Designing a minibinder against a CheY-like receiver domain

How does a small protein grip a surface that is part grease and part charge? The target, a CheY or CheY-like receiver domain from Pseudomonadota, presents a helix on which phenylalanine, leucine and valines lie beside acidic side chains. A binder must cover the nonpolar atoms while leaving the carboxylates either a partner or access to water.

The target sequence: MASPAKALNGLRILVVEDNFLAAEVIRVVLEDNGYTVVGPVGRVDDGVRLAEAEALDGAVLDVNLNGDRCFPIAETLRGRGVPFMFLTGYDSSSIPAELRDTQRLGKPILEQQLIDAIGDLLAG

The starting binder, 80 residues long: QPPPRFTYEFFLRNGRRAFPFFDDEPELERYFLRNLLELFPGAESEEEFEALARVVIRVFMRLREAGSFRDAFLRFRRRR

Co-folded model of the target and the binder:
Amino acid sequence: MASPAKALNGLRILVVEDNFLAAEVIRVVLEDNGYTVVGPVGRVDDGVRLAEAEALDGAVLDVNLNGDRCFPIAETLRGRGVPFMFLTGYDSSSIPAELRDTQRLGKPILEQQLIDAIGDLLAG
Amino acid sequence: QPPPRFTYEFFLRNGRRAFPFFDDEPELERYFLRNLLELFPGAESEEEFEALARVVIRVFMRLREAGSFRDAFLRFRRRR
Repeated sequence: MASPAKALNGLRILVVEDNFLAAEVIRVVLEDNGYTVVGPVGRVDDGVRLAEAEALDGAVLDVNLNGDRCFPIAETLRGRGVPFMFLTGYDSSSIPAELRDTQRLGKPILEQQLIDAIGDLLAG
Repeated sequence: QPPPRFTYEFFLRNGRRAFPFFDDEPELERYFLRNLLELFPGAESEEEFEALARVVIRVFMRLREAGSFRDAFLRFRRRR
């Protein structure tokens, strides 16, 4: 009955994803597993605003947000000590060297893979 | 493994029969299918497709309970 990813206290996870259905998939999976979702939002500026203002335990960031990169959001979170992971698509994307050690999860987003990845992220 | 195109068509047929979400809403069906296509290019097996399809159906049921798929989409996209 150990469920370290099950958070009855509603650990708060920022979700930034510009595809509406993908964002809702992430939200539903996280909520069904006991997390509180901040967002989802689809734009870099909205993501930075939430990363600056909200109490967060972690974040899930799509690298490509309507042609913009999520990296300003990642930098904000890093400055606050909030762990985060990247979602990567089939399109190649370049991740700056200073962020290369960031946990990554490939699309398509499968429920168990997401839950395992967020558990690993928060445990670290 | 080959791309799961037949699995995608399986979802359309079986999801619509079990969950007739779009009977009178062809605009929403097209929008849903377009968004779904953005998810599926990565599915490399029938098992991955079925796992994703199950989550997508849960999402749709939650959006129906919250009001409408259209209203949820518009709220999400209002951040221009």

Every structure and every change in binding described here comes from computation, not from experiment. Each trial makes substitutions in the template, the best design so far, which at first is the starting binder.

Trial 1. Binder Arg58, on helix 3, forms salt bridges with target Asp32 and Glu111. Does Arg58Ile reduce predicted binding? Result: Yes, it reduces it greatly. The variant has no reliable modelled position on the target, so its contacts cannot be read. Isoleucine is short and uncharged, and probably leaves those carboxylates without a partner.

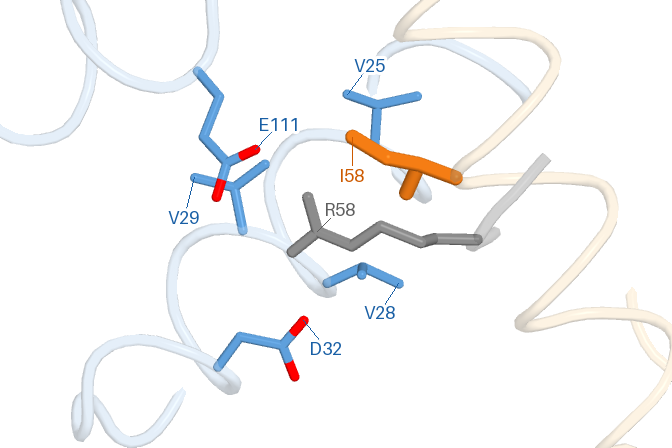
Arg58Ile with target Val25, Val28, Val29, Asp32 and Glu111; in the close-ups the old side chain is gray, the new one orange and the target's residues blue. Each close-up shows one of several predicted models, with close polar atoms joined by dashes; some don't hold up in repeat predictions, and the text doesn't count them.

Trial 2. Arg58His puts a polar ring in place of the same salt-bridging arginine. Which is predicted to bind more tightly, variant or template? Result: The template, by a wide margin. Again the complex is uncertain. Histidine can form hydrogen bonds, but it is mostly neutral at physiological pH and likely lacks the reach to serve target Asp32 and Glu111.

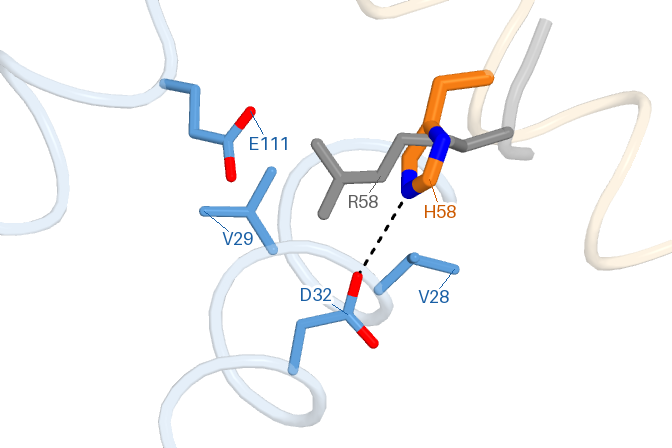
Arg58His with target Val28, Val29, Asp32 and Glu111.

Trial 3. Binder Val59, on helix 3, rests against target Glu24, Val25 and Val28, while Ala72, on helix 4, grazes target Phe20. Should we expect Val59Tyr with Ala72Phe to hurt binding? Result: Yes, predicted binding suffers badly. No dependable arrangement emerges. A tyrosine may be too large for the space between the two helices, though this pair cannot separate its effect from that of the phenylalanine.

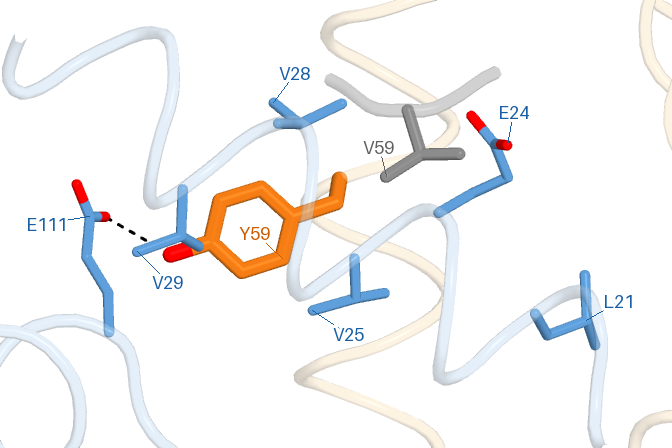
Val59Tyr with target Leu21, Glu24, Val25, Val28, Val29 and Glu111.

Trial 4. Val59Ile adds a single methylene to the binder side chain that meets target Glu24, Val25 and Val28. Would this be a stronger or a weaker candidate? Result: Much weaker, by prediction. The binder's placement becomes uncertain. Since the chemistry hardly changes, size is the likely cause, and a close fit here would also account for trial 3.

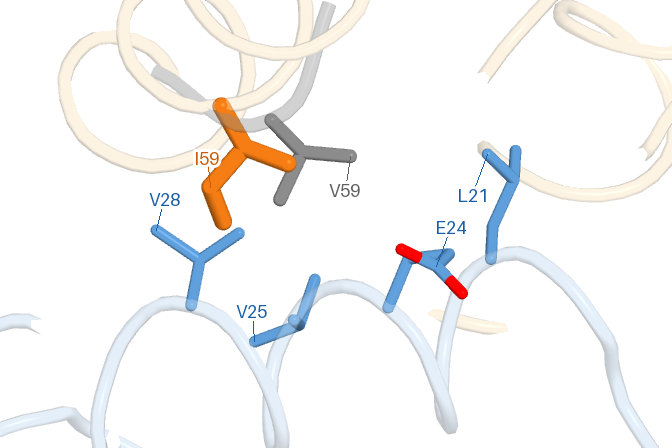
Val59Ile with target Leu21, Glu24, Val25 and Val28.

Trial 5. Binder Gly42, in a loop, brushes target Lys107 and Pro108, and Arg58 pairs with the acids as before. Arg62, on helix 3, lies on target Val28 and bridges to Glu31 and Asp32, close to the like charge of Arg27. Arg79, in the tail, is near target Arg49. Do Gly42Met, Arg58His, Arg62Val and Arg79Tyr reduce predicted binding? Result: Yes, sharply. No trustworthy complex is found. Arg58His was already damaging alone, so we learn little about its companions.

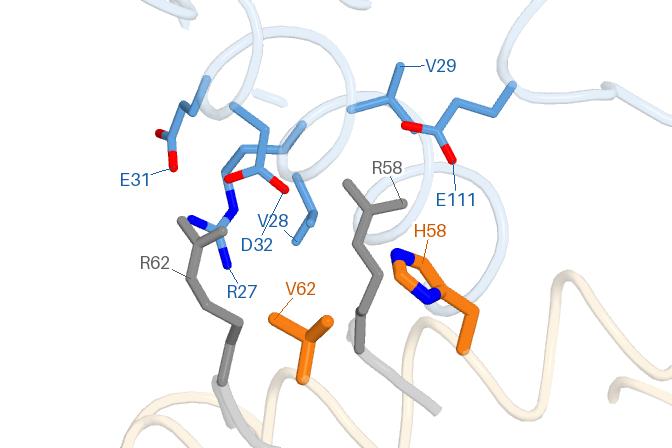
Arg62Val and Arg58His with target Arg27, Val28, Val29, Glu31, Asp32 and Glu111.

Trial 6. Now take Ala43Glu, Glu48Tyr, Leu52Glu and Ala72Met. Binder Ala43, in a loop, skims target Pro108. On helix 3, Glu48 leans on target Leu110, and Leu52 lightly touches Pro108, Ile109 and Leu110; Ala72 grazes Phe20. Which design should bind more tightly in the model? Result: The template, by far. The variant cannot be placed with confidence. New carboxylates beside a nonpolar loop could be costly, but no substitution is isolated.

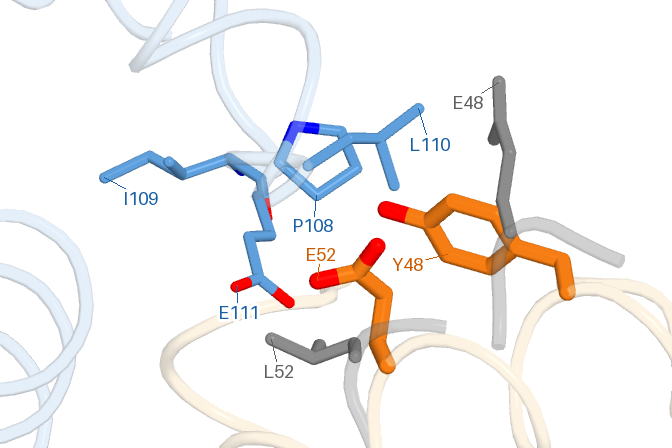
Leu52Glu and Glu48Tyr with target Pro108, Ile109, Leu110 and Glu111.

Trial 7. Binder Leu36, on helix 2, contacts target Leu21, and Arg58 bridges to Asp32 and Glu111. Before ordering Leu36Tyr with Arg58Asn, should we expect harm to binding? Result: Yes, predicted binding suffers. The geometry is unresolved. Asparagine offers neither arginine's charge nor its length, which fits the earlier results, although the tyrosine's share is unknown.

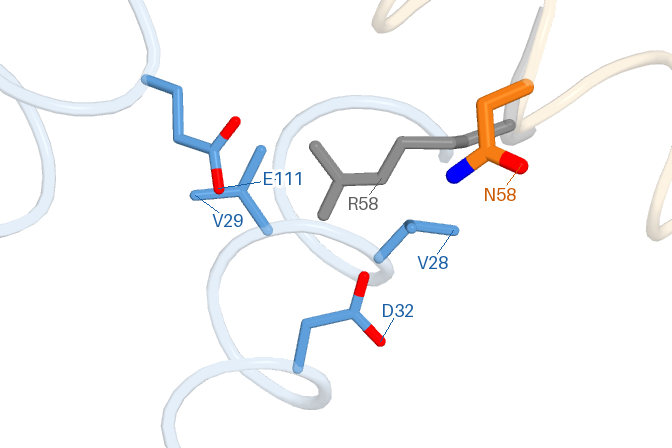
Arg58Asn with target Val28, Val29, Asp32 and Glu111.

Trial 8. Glu48Gln neutralizes the binder side chain on target Leu110, and Arg58Phe puts an aromatic ring where the salt bridges to Asp32 and Glu111 form. Is this a stronger or a weaker candidate? Result: Far weaker, the prediction says. It has no settled binding mode. Phenylalanine has bulk but cannot pair with a carboxylate, so lost charge is again the likely explanation; Glu48Gln cannot be judged separately.

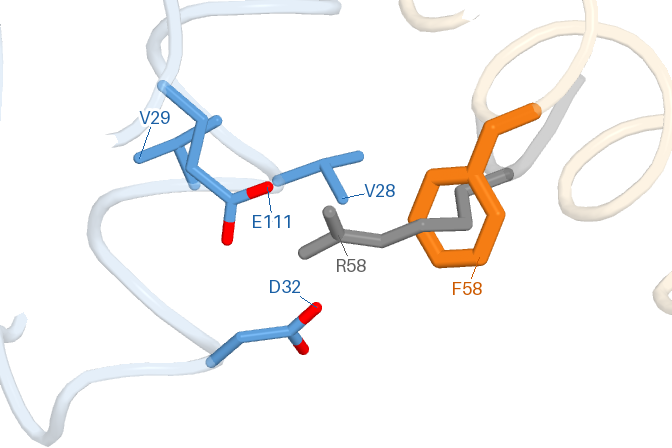
Arg58Phe with target Val28, Val29, Asp32 and Glu111.

Trial 9. Binder Val55 sits on target Val25, one turn along helix 3 from Val59, which meets Glu24, Val25 and Val28. Do Val55Ile and Val59Ile together reduce predicted binding? Result: Yes, greatly. The model finds no convincing fit. Val59Ile alone did as much, so we can say only that enlarging its neighbor brings no rescue.

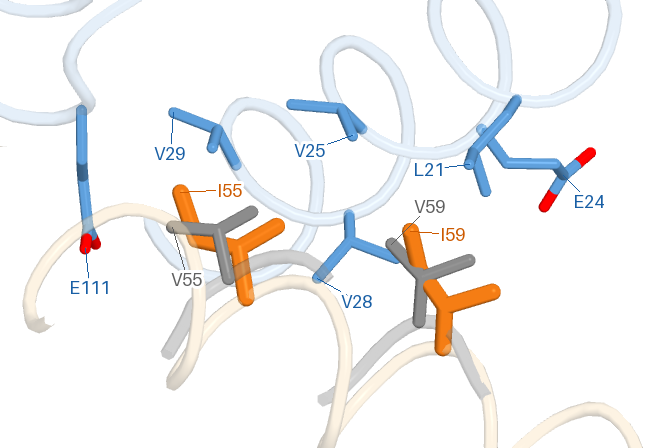
Val59Ile and Val55Ile with target Leu21, Glu24, Val25, Val28, Val29 and Glu111.

Trial 10. Arg79Gln removes a positive charge from the binder's tail, near target Arg49. Which is predicted to bind more tightly, variant or template? Result: Neither; they look equivalent, and the starting binder remains the template. Gln79 makes no lasting contact with the target. Any repulsion was probably mild, as one would expect of charges surrounded by water.

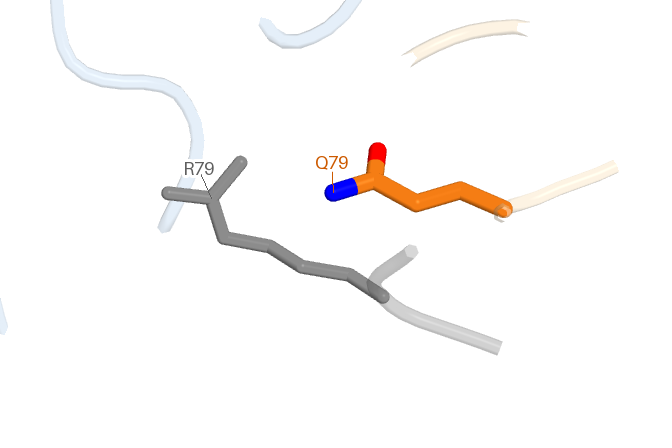
Arg79Gln, with the old binder laid onto the new pose and no target residue close enough to draw.

Trial 11. Binder Pro41, in the loop between helices 2 and 3, lies against target Tyr90. Is Pro41Ala expected to hurt binding? Result: No, it is predicted to help greatly, and the variant becomes the template. Ala41 has no persistent target contact, but binder Asn35 now nestles against target Asn19, hydrogen bonds to it through the backbone, and also bonds to the Phe20 backbone. Binder Arg62 loses both its Glu31 salt bridge and its proximity to Arg27, and Phe76 leaves target Pro40. Removing proline's backbone constraint may let helix 2 seat better.

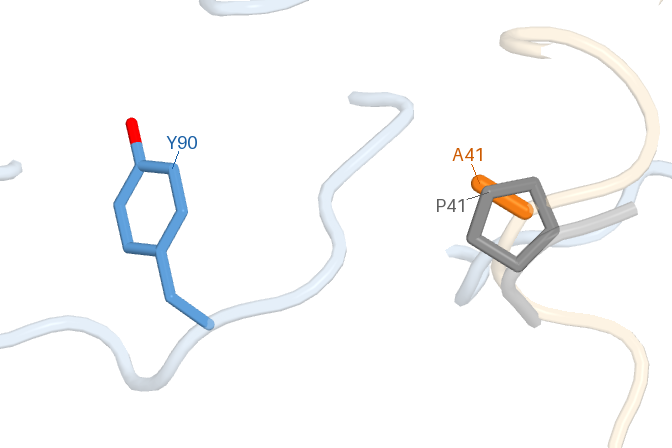
Pro41Ala with target Tyr90.

Trial 12. Consider Phe22Leu, Asn35Leu, Ala72Phe and Leu74Glu. Binder Asn35, on helix 2, has the contacts with target Asn19 and Phe20 just described, and Ala72 now rests on Phe20. Phe22, in a loop, and Leu74, on helix 4, make no regular target contact. Stronger candidate or weaker? Result: Stronger, by prediction, and all four enter the template. Leu35 gives up the Phe20 hydrogen bond, keeps the backbone bond and packing with Asn19, and adds contact with target Leu21. Phe72 lies on Phe20, while Leu22 and Glu74 stay clear. Better nonpolar cover is a plausible reason, but the credit belongs to the set.

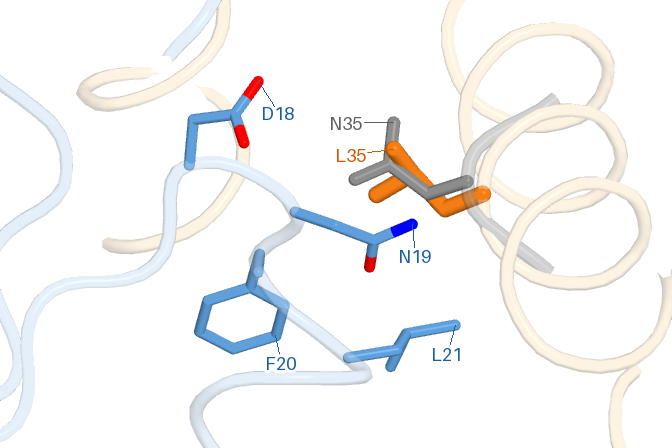
Asn35Leu with target Asp18, Asn19, Phe20 and Leu21.

Trial 13. Binder Ala43 only skims target Pro108, and Arg75, on helix 4, has no stable target contact. Do Ala43Val and Arg75Gly reduce predicted binding? Result: No, it holds about level, and the template is unchanged. Val43 now packs against Pro108, and Gly75 stays clear. An added contact at the rim need not improve a design, though the two effects might also cancel.

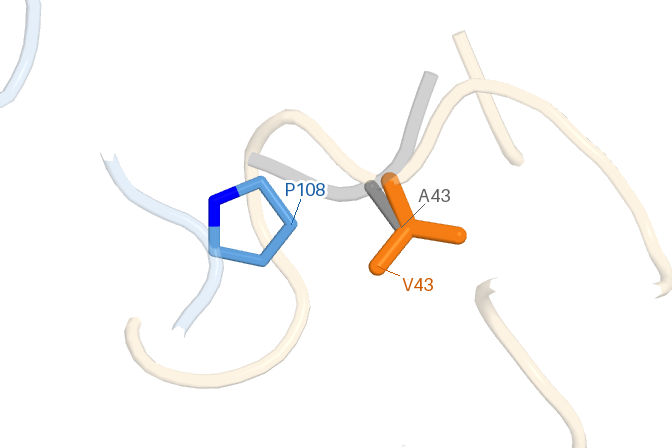
Ala43Val with target Pro108.

Trial 14. Asn14Glu, on binder helix 1, is paired with Arg75Gly; neither original residue consistently touches the target. Which design is predicted to bind more tightly? Result: The variant, which becomes the template with both substitutions. The new residues also stay off the target, yet binder Phe19 gains contact with target Phe20 and Leu21, and Leu52 with Val25. The effect appears indirect, perhaps a shift in the binder's fold. Arg75Gly gave no gain in trial 13, but its partner differed, so Asn14Glu is not isolated.

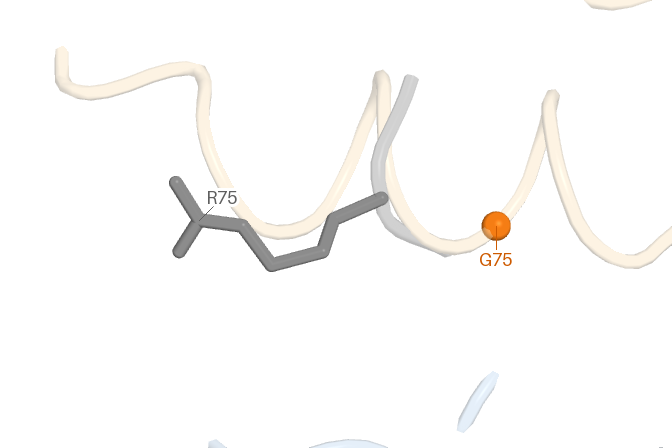
Arg75Gly, with the old binder laid onto the new pose and no target residue near enough to show.

Trial 15. Binder Leu39, on helix 2, covers target Ala22 and Val25, while the terminal Gln1 has no steady partner on the target. Should we expect Gln1Asn with Leu39Val to hurt binding? Result: No, the prediction is essentially neutral, and the template stays. Asn1 remains free, and Val39 contacts target Leu21 and Ala22. Binder Leu52 trades Val25 for Pro108 and Leu110. This region seems able to repack around a smaller nonpolar side chain.

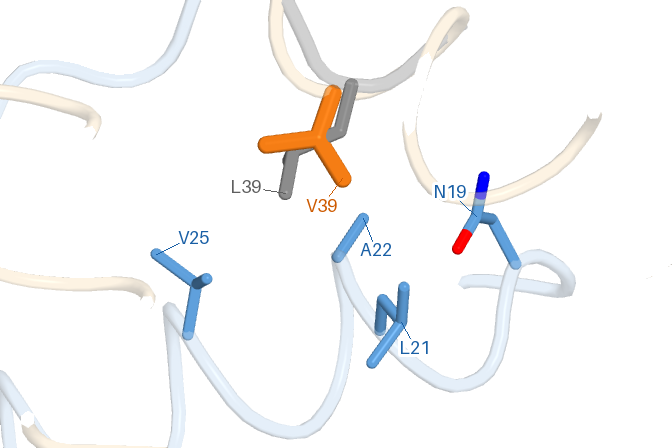
Leu39Val with target Asn19, Leu21, Ala22 and Val25.

Trial 16. Binder Leu63, on helix 3, touches target Phe20 and Glu24; binder Asp24, in a loop, is off the interface. Would Asp24Glu with Leu63Trp make a stronger or a weaker candidate? Result: Much weaker, as modelled. Binder Glu24 stays clear, while Trp63 keeps leucine's contacts, reaches target Leu21 and hydrogen bonds to target Glu24. Binder Leu39 gains Leu21, and Arg62 regains Glu31. However, binder Phe19 loses Phe20 and Leu21, and Phe32 loses Leu21. The indole may be crowding out better packing.

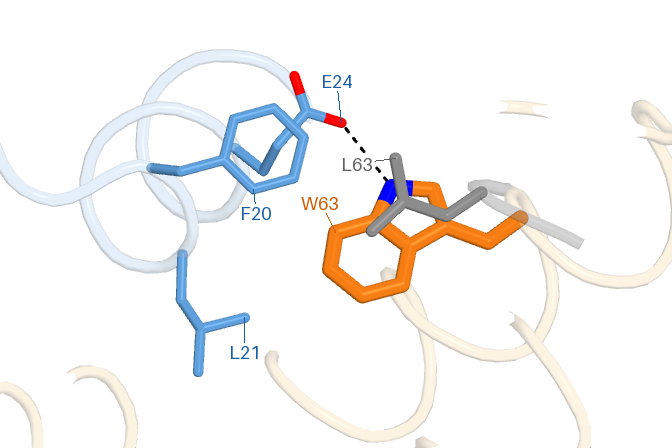
Leu63Trp with target Phe20, Leu21 and Glu24.

Trial 17. Take Arg13Glu, Leu39Val, Arg78Ala and Arg79Ser. Binder Arg13, on helix 1, is off the interface, and Leu39 covers target Ala22 and Val25. Arg78, on helix 4, is near the like charge of target Arg43, and Arg79 by now bridges to target Asp18. Does the set reduce predicted binding? Result: No, it holds, and the template is kept. Val39 and Leu52 repack as in trial 15, while Glu13, Ala78 and Ser79 make no lasting target contact. The lost attraction and lost repulsion may offset each other, or both may be minor.

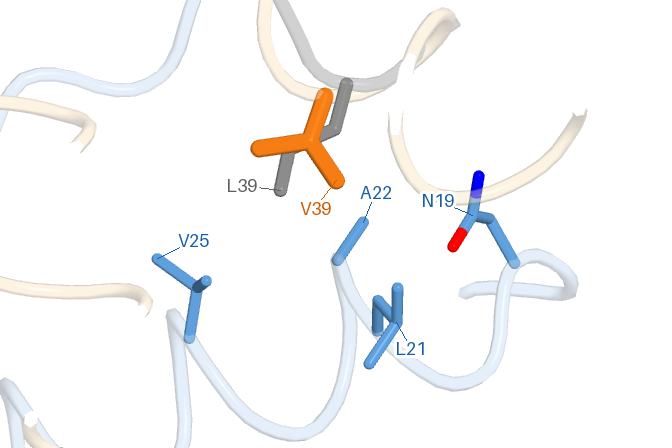
Leu39Val with target Asn19, Leu21, Ala22 and Val25.

Trial 18. Leu63Trp, at the binder's contact with target Phe20 and Glu24, now comes with Arg79Ser, at the salt bridge to Asp18. Which is predicted to bind more tightly, variant or template? Result: The template, by a large margin. Ser79 lets go of the target. Trp63 again adds Leu21 and the Glu24 hydrogen bond, and binder Phe19 again loses Leu21. Because Arg79Ser was tolerated within trial 17 and both tryptophan variants fare badly, the tryptophan is the likely cause.

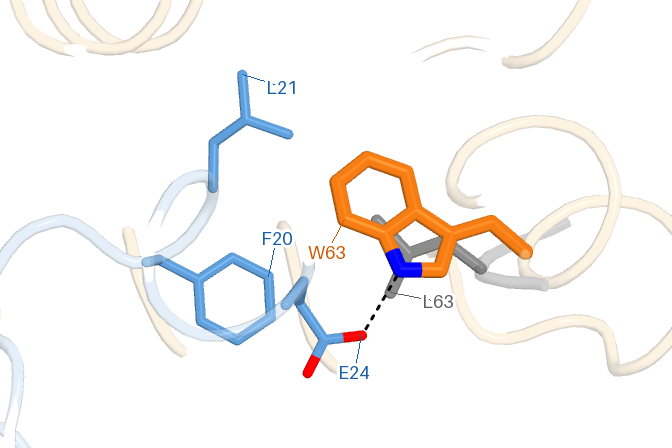
Leu63Trp with target Phe20, Leu21 and Glu24.

Trial 19. Binder Leu36 contacts target Leu21, Ala43 skims Pro108, Glu48 leans on Leu110, and Val55 now fits against Val25, Val29 and Glu111. Should we expect Leu36Met, Ala43Ser, Glu48Gly and Val55Phe to hurt binding? Result: Yes, predicted binding suffers severely. The complex cannot be modelled with confidence. Phenylalanine may overfill the space at position 55, and glycine may loosen helix 3, but the effects cannot be separated.

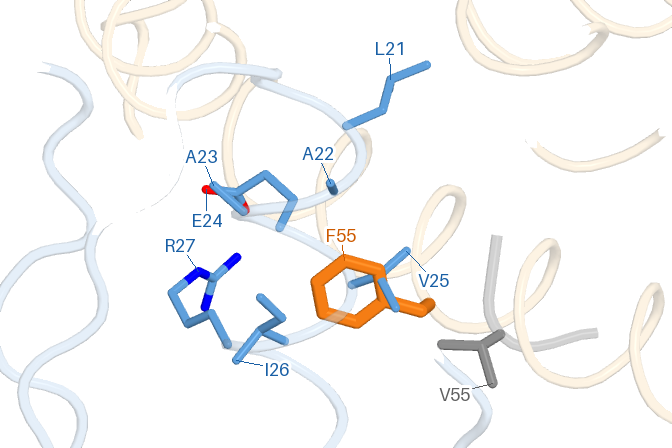
Val55Phe, with the variant laid onto the earlier design's pose, beside target Leu21, Ala22, Ala23, Glu24, Val25, Ile26 and Arg27.

The best design is the template from trial 14, carrying Asn14Glu, Phe22Leu, Asn35Leu, Pro41Ala, Ala72Phe, Leu74Glu and Arg75Gly. It is predicted to bind far better than the starting binder, through a confidently modelled interface.

Its sequence: QPPPRFTYEFFLREGRRAFPFLDDEPELERYFLRLLLELFAGAESEEEFEALARVVIRVFMRLREAGSFRDFFEGFRRRR

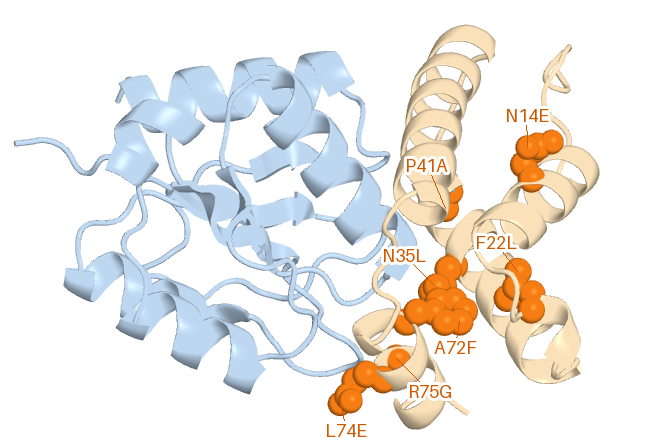
The whole final complex, with the target pale blue, the binder pale orange and the side chains that differ from the start as orange spheres.

So what does this target want? The predictions favor a long, positive side chain at binder position 58, where arginine pairs with target Asp32 and Glu111; every variant lacking it fares worse. Arg62 also pairs with Asp32, though it is never tested alone. Along target Val25, Val28 and Val29, they favor small nonpolar residues: valine at binder position 59 and, on less direct evidence, at 55.

Around target Phe20 and Leu21, the favored design supplies nonpolar cover from binder Phe19, Phe32, Leu35, Leu36, Leu63, Phe69 and Phe72, with Glu38 and the Leu35 backbone hydrogen bonding to target Asn19. Position 39 accepts leucine or valine, the charge at 79 looks dispensable, and alanine is strongly preferred to proline at 41. The predictions argue against removing the charge at 58, enlarging 59, or placing tryptophan at 63, where new contacts appear to come at the expense of neighboring ones.